The target is a bacterial protein containing an NAD(P)-binding domain. Its binding site spans helices, strands and loops, and combines a patch of small alanine and glycine residues with a histidine, aromatic rings and several charged side chains.

Target sequence: MPALVVGADTPQGAKIIDALTQRDGDLRAFVSTSDARGHLLARGIPAANGDVSDGSHVGGAAYGAFCVICVSTATHDERERAFAGTPEAVVAQWADGFKDAGVARIIWVSCDDVDGSALADIGAEFVSIVFDKTAPSRVLHLVDADTV

The starting design is a helical minibinder of 63 residues: MTDRELLKEAIKNAKNEEEWYEFFELWEQTDLSMFEVADMSTSPRWRALKKVYKKYKRRKRRR

A model of the two together, with the target as the first chain:
């Protein structure tokens, strides 16, 4: 079952990526720069890069993925704000994109005060966790859980 | 030139609905996934693609 990490180039996302390389399932990433994409490709991890505020593009990267892991830190990427001006507007963009893509499970990884609740209402299984030292291990288990 | 290389060039350069329809016809002849096409795209090019894609799919009918 493919998994996509949005915000794979954030400090928290990088730790989650490292944990997810332990599973035998397909792993994809969405990142904000071509340099970050290149680093992931060098590790054998497929990655698209683009404006994280563009929910249509993020949703395109999520097509065919079962699970998307959303790192709240990525909503603060001030380099890429052409399509949404606030972190919560970025989350709303993601929600639209994941609904269009037909994503089955969303794991919201809360690293700050950004409200991820727009992701709870798109018809996918939704789980929210707070980022801490155990979060990468918990994401690893949640990706392959029967239900959440 | 591979189909992937042809698609990558087309996604960079399509300027109008007709050129996008030609891109979609070529894409349908391949096994490239939506993720792979997203990977070839910048956000502005992806947005341009998506504006026309819905119209293209409505226009195409089962034969």
């Amino acid at each position: 079952m493919p998994a996509l990490v949005v915000g794979a180039d954030t400090p928290q996302g990088a730790k989650i990526i490292d944990a997810l390389t332990q599973r035998d399932g397909d792993l994809r990433a969405f990142v904000s720069t071509s340099d970050a994409r290149g680093h992931l490709l060098a590790r054998g991890i497929p990655a698209a890069n683009g404006d994280v505020s563009d929910g249509s593009h993020v949703g395109g990267a999520a097509y065919g993925a079962f699970c998307v892991i959303c790192v709240s830190t990525a909503t603060h990427d001030e380099r890429e704000r052409a399509f949404a001006g606030t972190p919560e507007a970025v989350v709303a963009q993601w929600a639209d994109g994941f609904k269009d893509a037909g994503v089955a499970r969303i794991i919201w990884v809360s690293c700050d005060d950004v409200d991820g609740s727009a992701l709870a209402d798109i018809g996918a299984e939704f789980v929210s966790i707070v980022f801490d030292k155990t979060a990468p291990s918990r994401v690893l288990h949640l990706v392959d859980a029967d239900t959440v | 030139m591979t189909d992937r290389e042809l698609l990558k060039e087309a996604i960079k350069n399509a300027k109008n609905e007709e050129e996008w329809y030609e891109f979609f016809e070529l894409w349908e002849q391949t096994d490239l996934s939506m993720f792979e096409v997203a990977d070839m795209s910048t956000s502005p090019r992806w947005r341009a693609l998506k504006k026309v894609y819905k119209k293209y799919k409505r226009r195409k009918r089962r034969r």

Every structure and outcome here is a model's prediction, and none comes from an experiment.

At the start, the binder's third helix lays M34 and F35 against the target around G60 and A61. Its fourth helix brings S43, W46, R47 and K50 to a more polar surface that includes the target's D54, S56, H57 and D100. Each step mutates the incumbent, meaning the best design so far, and is compared with it.

Step 1 combines F35W, T42S and W46Q, and predicted affinity falls sharply. In the incumbent, F35 rests against the target's R28, P46, A47 and A61, W46 hydrogen-bonds to target S56, and T42 only grazes target H57. The variant cannot be placed reliably on the target. Tryptophan may be too bulky at position 35, but its effect cannot be separated from the other changes.

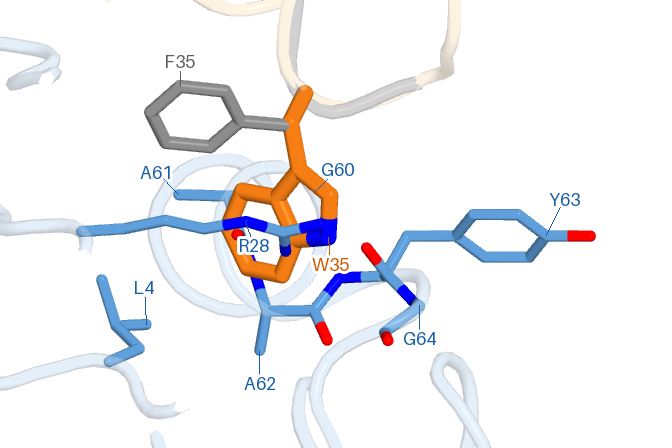
F35W overlaid on the incumbent's pose near target R28, A61 and Y63, with the old side chain in gray, the new one in orange and target residues in blue. In every panel, a dashed line is a polar contact in that particular model; the description keeps to bonds found in a majority of the models.

Step 2 makes F35L, R47F and K50R, and comes out far behind in the prediction. No dependable binding mode emerges. The mutations remove the aromatic ring at position 35, along with the positive charges that form salt bridges from R47 to target D54 and from K50 to target D100. Any of these losses could contribute.

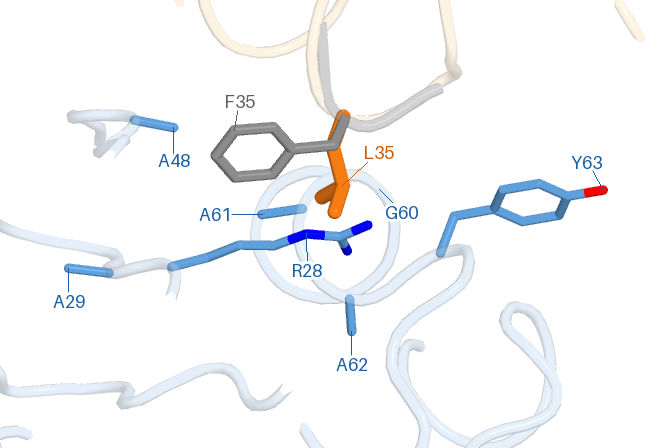
F35L overlaid on the incumbent's pose, near target R28, A48 and A61.

With S41A and R47M in step 3, predicted affinity falls steeply. S41 has little contact to lose, whereas R47 pairs with target D54, lies against F83 and hydrogen-bonds to Q93. Methionine can mimic arginine's greasy stem but not its charged tip, which makes R47M the likelier cause, although the variant's position is too uncertain to inspect.

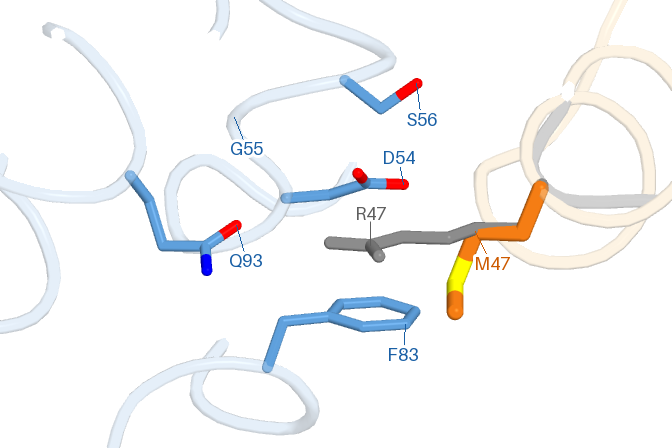
R47M overlaid on the incumbent's pose, near target D54, F83 and Q93.

Step 4 brings S43D, W46M and K50I, and predicted affinity rises. D43 keeps serine's hydrogen bonds to target H57 and the D51 backbone, and packs more widely, reaching G50 and F83, despite lying near the like-charged D54. M46 gives up tryptophan's hydrogen bonds to target S56 but still touches H57, while I50 trades the salt bridge to target D100 for packing against S56.

Elsewhere, the binder's S41 gains a backbone hydrogen bond to target H57, A38 meets target A61 and Y53 meets target Y63, while R47 lets go of target Q93. A closer overall fit may outweigh the lost polar bonds. All three mutations enter the incumbent and share the credit.

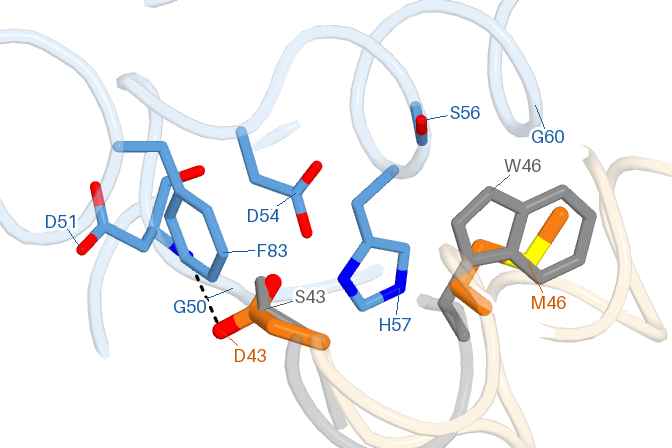
S43D and W46M with target D51, D54, S56 and H57.

Step 5, Y53L alone, lands far behind in the prediction. The tyrosine had been leaning on target Y63, and with leucine no convincing complex is found. A broad aromatic ring may suit that neighbor better than a shorter, branched side chain.

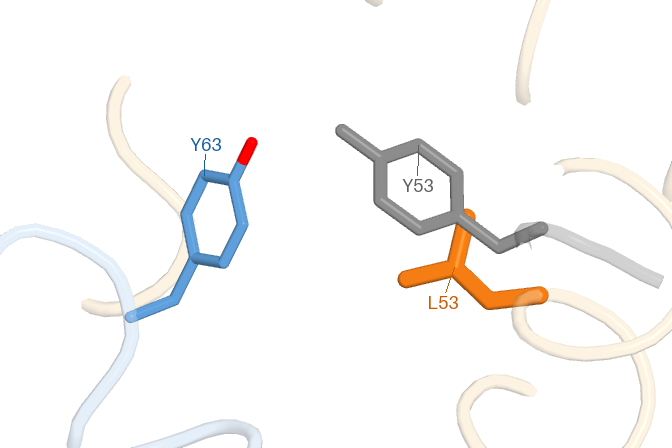
Y53L beside target Y63.

Step 6 tries S41A by itself, and it comes out ahead in the prediction. This loop residue makes the same backbone hydrogen bond to target H57 either way, so the contacts do not explain the gain. A41 is carried forward. The result also points toward R47M as the problem in step 3, though the surrounding sequence has since changed.

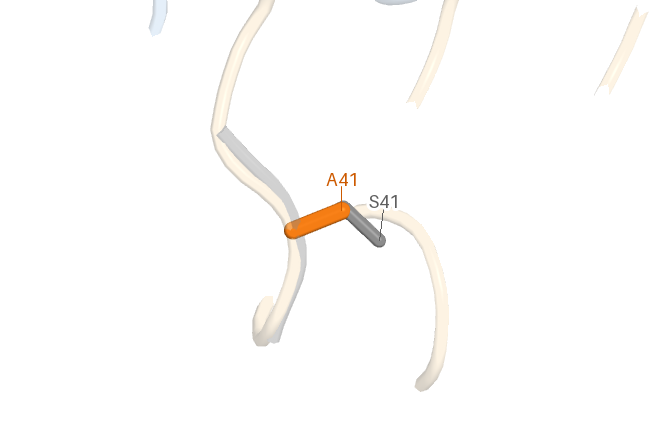
S41A, with no target residue near enough to draw.

In step 7, A10M and D39A arrive together, and predicted affinity rises. Position 10, in the first helix, has no lasting contact with the target before or after. A39 still sits against target A48 but loses aspartate's salt bridge to R37, and the contact between binder Y53 and target Y63 also lapses. These losses offer no reason for a gain, though alanine's strong helical preference might steady the third helix. Both mutations are kept.

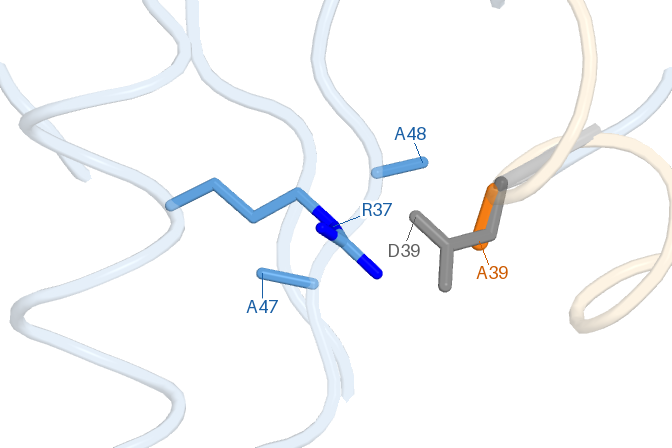
D39A with target R37, A47 and A48.

Step 8 restores two serines through A41S and D43S, and predicted affinity falls a long way. Position 41 loses its backbone hydrogen bond to target H57. S43 preserves the hydrogen bonds to target D51 and H57, but no longer packs against G50, D51 or F83. Since S41 did make its backbone bond alongside D43 in step 4, the aspartate may help hold the neighboring loop in place.

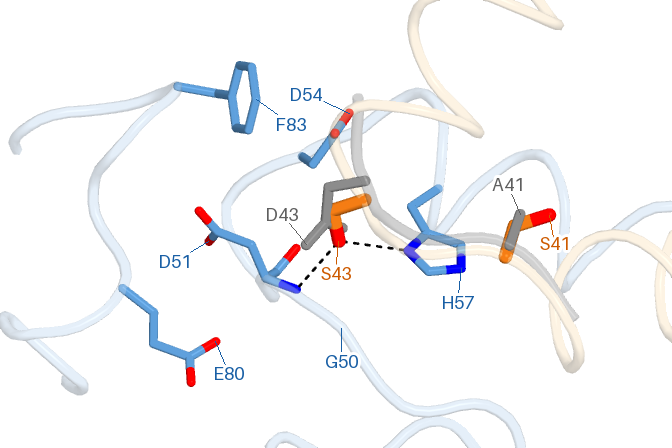
D43S and A41S with target G50, D51, H57 and F83.

Step 9 makes the single mutation D43N, which puts the design far behind in the prediction. Asparagine is nearly the same size as aspartate and would relieve the repulsion from target D54, yet the binder finds no settled placement. With serine also in a losing variant, a reasonable inference is that the carboxylate is especially suited to accepting hydrogen bonds from target H57 and the D51 backbone.

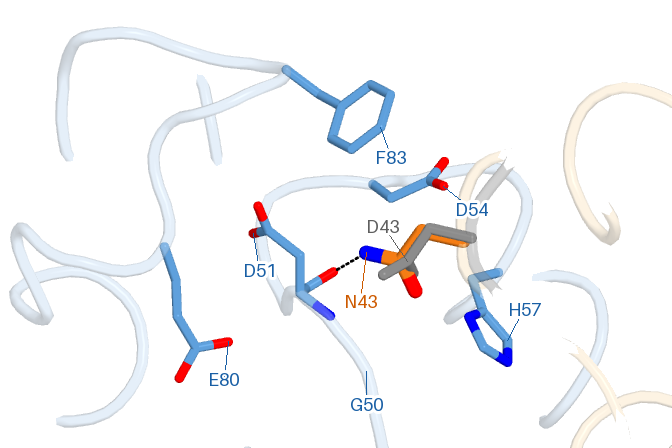
D43N with target D51, D54 and H57.

F35M and K54P make up step 10, and the fall in predicted affinity is large. In the incumbent, F35 fills its patch, now including target A48, and K54 forms a salt bridge with target D100. Methionine replaces a flat ring with a flexible chain, while proline removes a charge and tends to break helices. Either could explain why no reliable complex results.

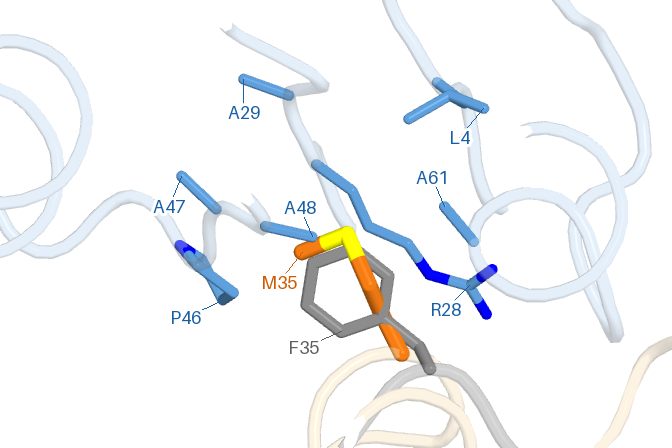
F35M among target R28, P46, A47, A48 and A61.

Step 11 pairs V37L with R63Q and comes out ahead in the prediction. Neither position, one in the third helix and the other at the binder's tail, keeps up a contact with the target. Elsewhere, however, I50 now reaches target G60 and Y63, and Y53 returns to target Y63. The effect looks indirect, perhaps a small shift in how the helices sit. Both mutations join the incumbent.

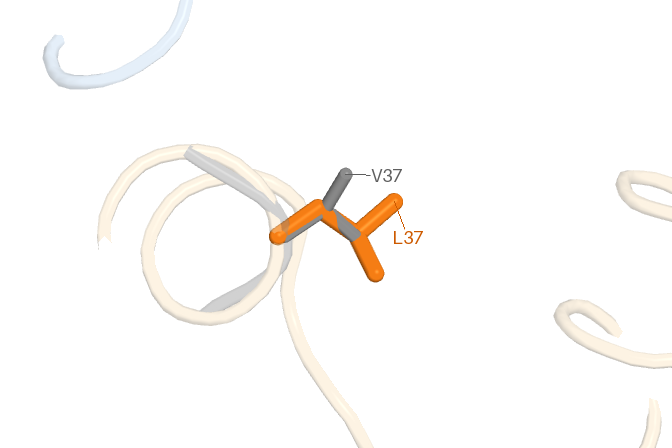
V37L, with no target residue close enough to show.

Step 12 introduces A39P, R47K and K54P, and predicted affinity falls heavily. The old residues contact target A48, D54 and D100 respectively, and the variant has no trustworthy pose to compare. Lysine preserves the charge at position 47, but a proline in each binding helix removes backbone hydrogen-bond donors and could distort both.

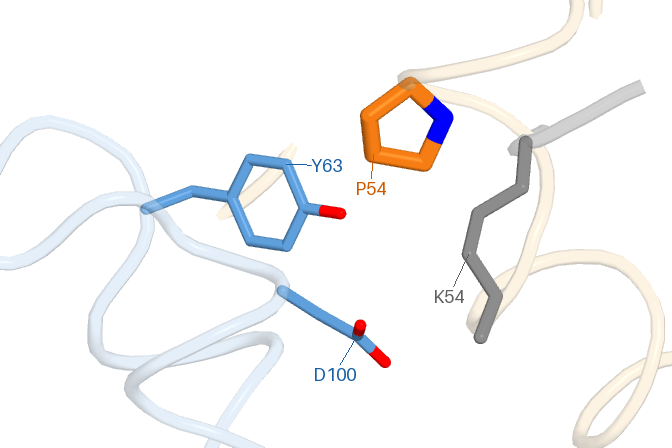
K54P overlaid on the incumbent's pose, near target Y63 and D100.

In step 13, E25K with Y53L comes out behind in the prediction. Position 25, in the second helix, makes no regular contact with the target. L53 still touches target Y63, but binder I50 slips away from target G60. The setback is milder than in step 5, yet both fit the idea that leucine is an incomplete substitute for tyrosine here.

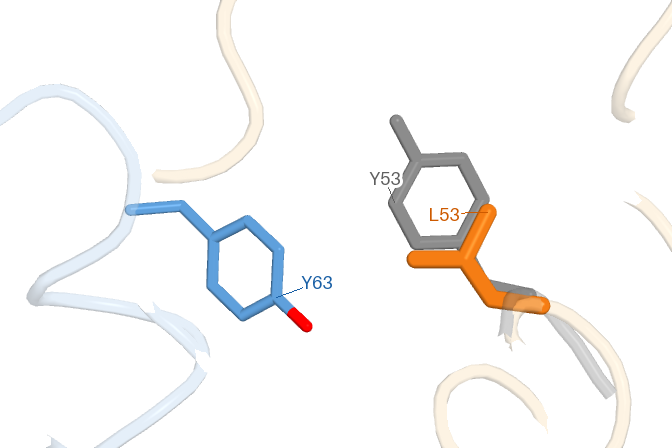
Y53L and the nearby target residue Y63.

Step 14 applies F35H and M46P, and predicted affinity falls far below the incumbent's. Histidine offers a smaller, more polar ring to the largely nonpolar patch beneath F35. Proline removes the methionine that covers target H57 and G60, and may strain the fourth helix. With the variant's placement unresolved, both remain suspects.

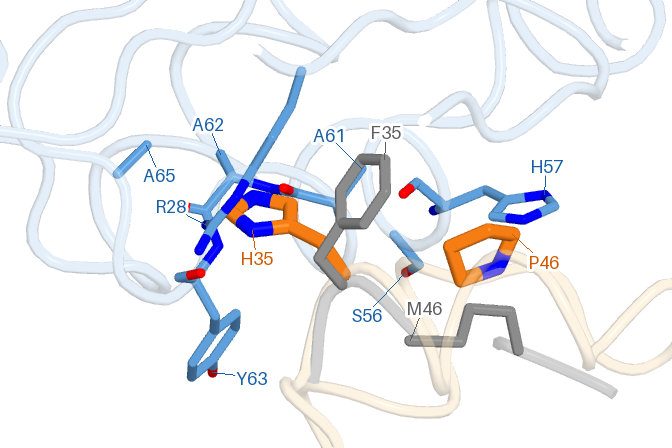
F35H and M46P overlaid on the incumbent's pose, near target R28, H57 and A61.

Step 15 carries M34E, A38S and A39L, and ends up well behind in the prediction, with no clear docking position. Glutamate puts a charge where methionine lay against target G60 and Y63. Serine adds polarity where A38 meets target A61, and leucine adds bulk beside target A48. This close-fitting face may have little tolerance for such changes, though none is tested alone.

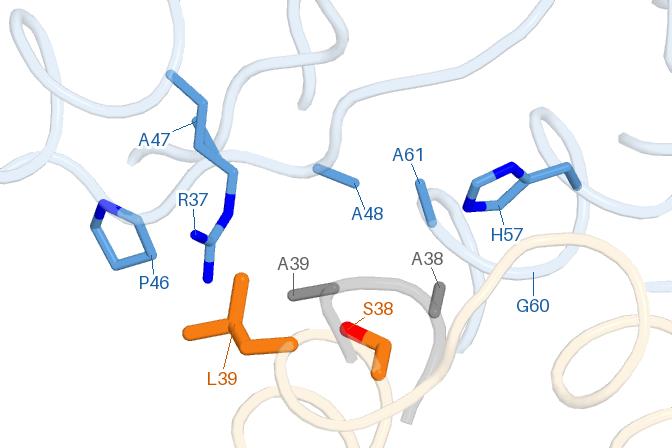
A39L and A38S with target R37, A48, H57 and A61.

For step 16 the mutations are F35Y and A39G, and predicted affinity falls sharply. The variant lacks a well-defined binding mode. Tyrosine's hydroxyl may find no room or partner where phenylalanine fits, while glycine removes the methyl group next to target A48 and tends to loosen a helix.

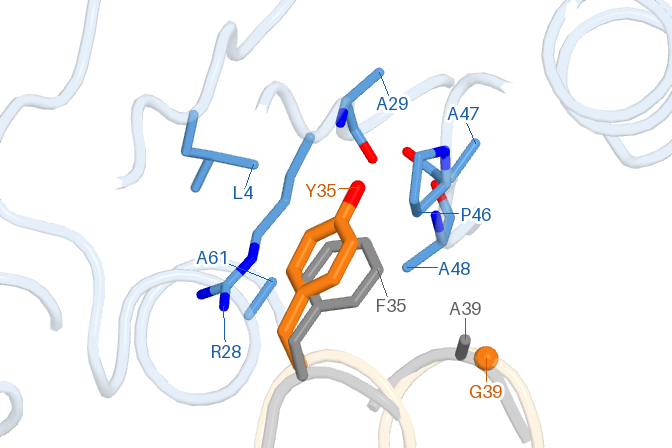
F35Y and A39G overlaid on the incumbent's pose, near target R28, P46 and A48.

Step 17, F35V with Y53F, comes out far behind in the prediction, and its placement is again uncertain. Valine is probably too short to span the target from R28 to A61 as F35 does. Y53F keeps a ring for target Y63 and seems the gentler change, but losing its hydroxyl could also matter.

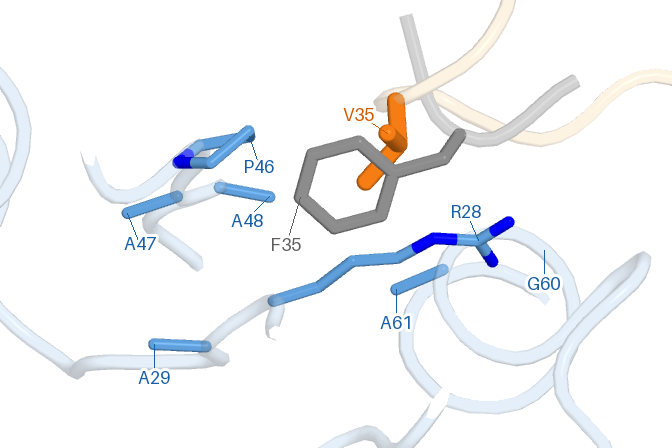
F35V among target R28, P46, A47, A48 and A61.

The best design is therefore the one from step 11, carrying A10M, V37L, D39A, S41A, S43D, W46M, K50I and R63Q. It comes out far ahead of the start in the prediction, and its interface is modelled with confidence.

Final sequence: MTDRELLKEMIKNAKNEEEWYEFFELWEQTDLSMFELAAMATDPRMRALIKVYKKYKRRKRRQ

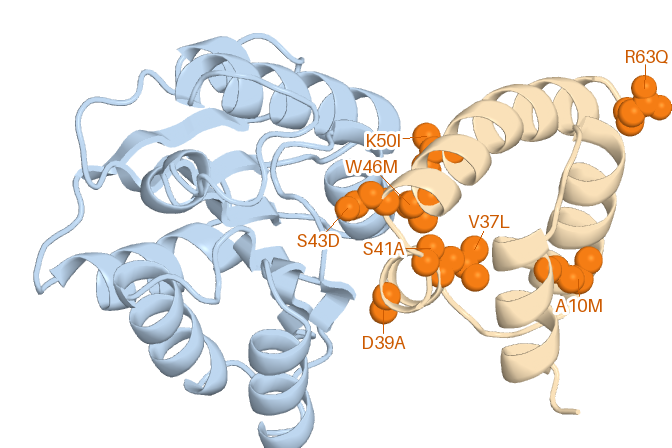
The whole final complex, with the target in pale blue, the binder in pale orange and side chains that differ from the start as orange spheres.

On the binder's third helix, the predictions favor a nonpolar face. Phenylalanine at position 35 covers target R28, P46, A47, A48 and A61, and every variant replacing it fares far worse, although always alongside other mutations. M34 lies against target G60 and Y63, while small alanines at 38 and 39 sit close to the surface, with the backbone of A38 hydrogen-bonding to target H57.

On the fourth helix, they favor aspartate at 43 for hydrogen bonds to target H57 and the D51 backbone, even with acidic neighbors, and arginine at 47 to pair with target D54. The best design continues with hydrophobic M46 and I50 over target G60, tyrosine at 53 against target Y63, and K54 paired with target D100. The starting salt bridges from positions 39 and 50 appear dispensable.

The clearest things to avoid are asparagine at 43 and leucine at 53, each of which lowers predicted affinity on its own. The combined mutations also argue, less directly, against removing the charge at 47, adding polarity or bulk to the third helix's contact face, and putting proline or glycine into the binding helices.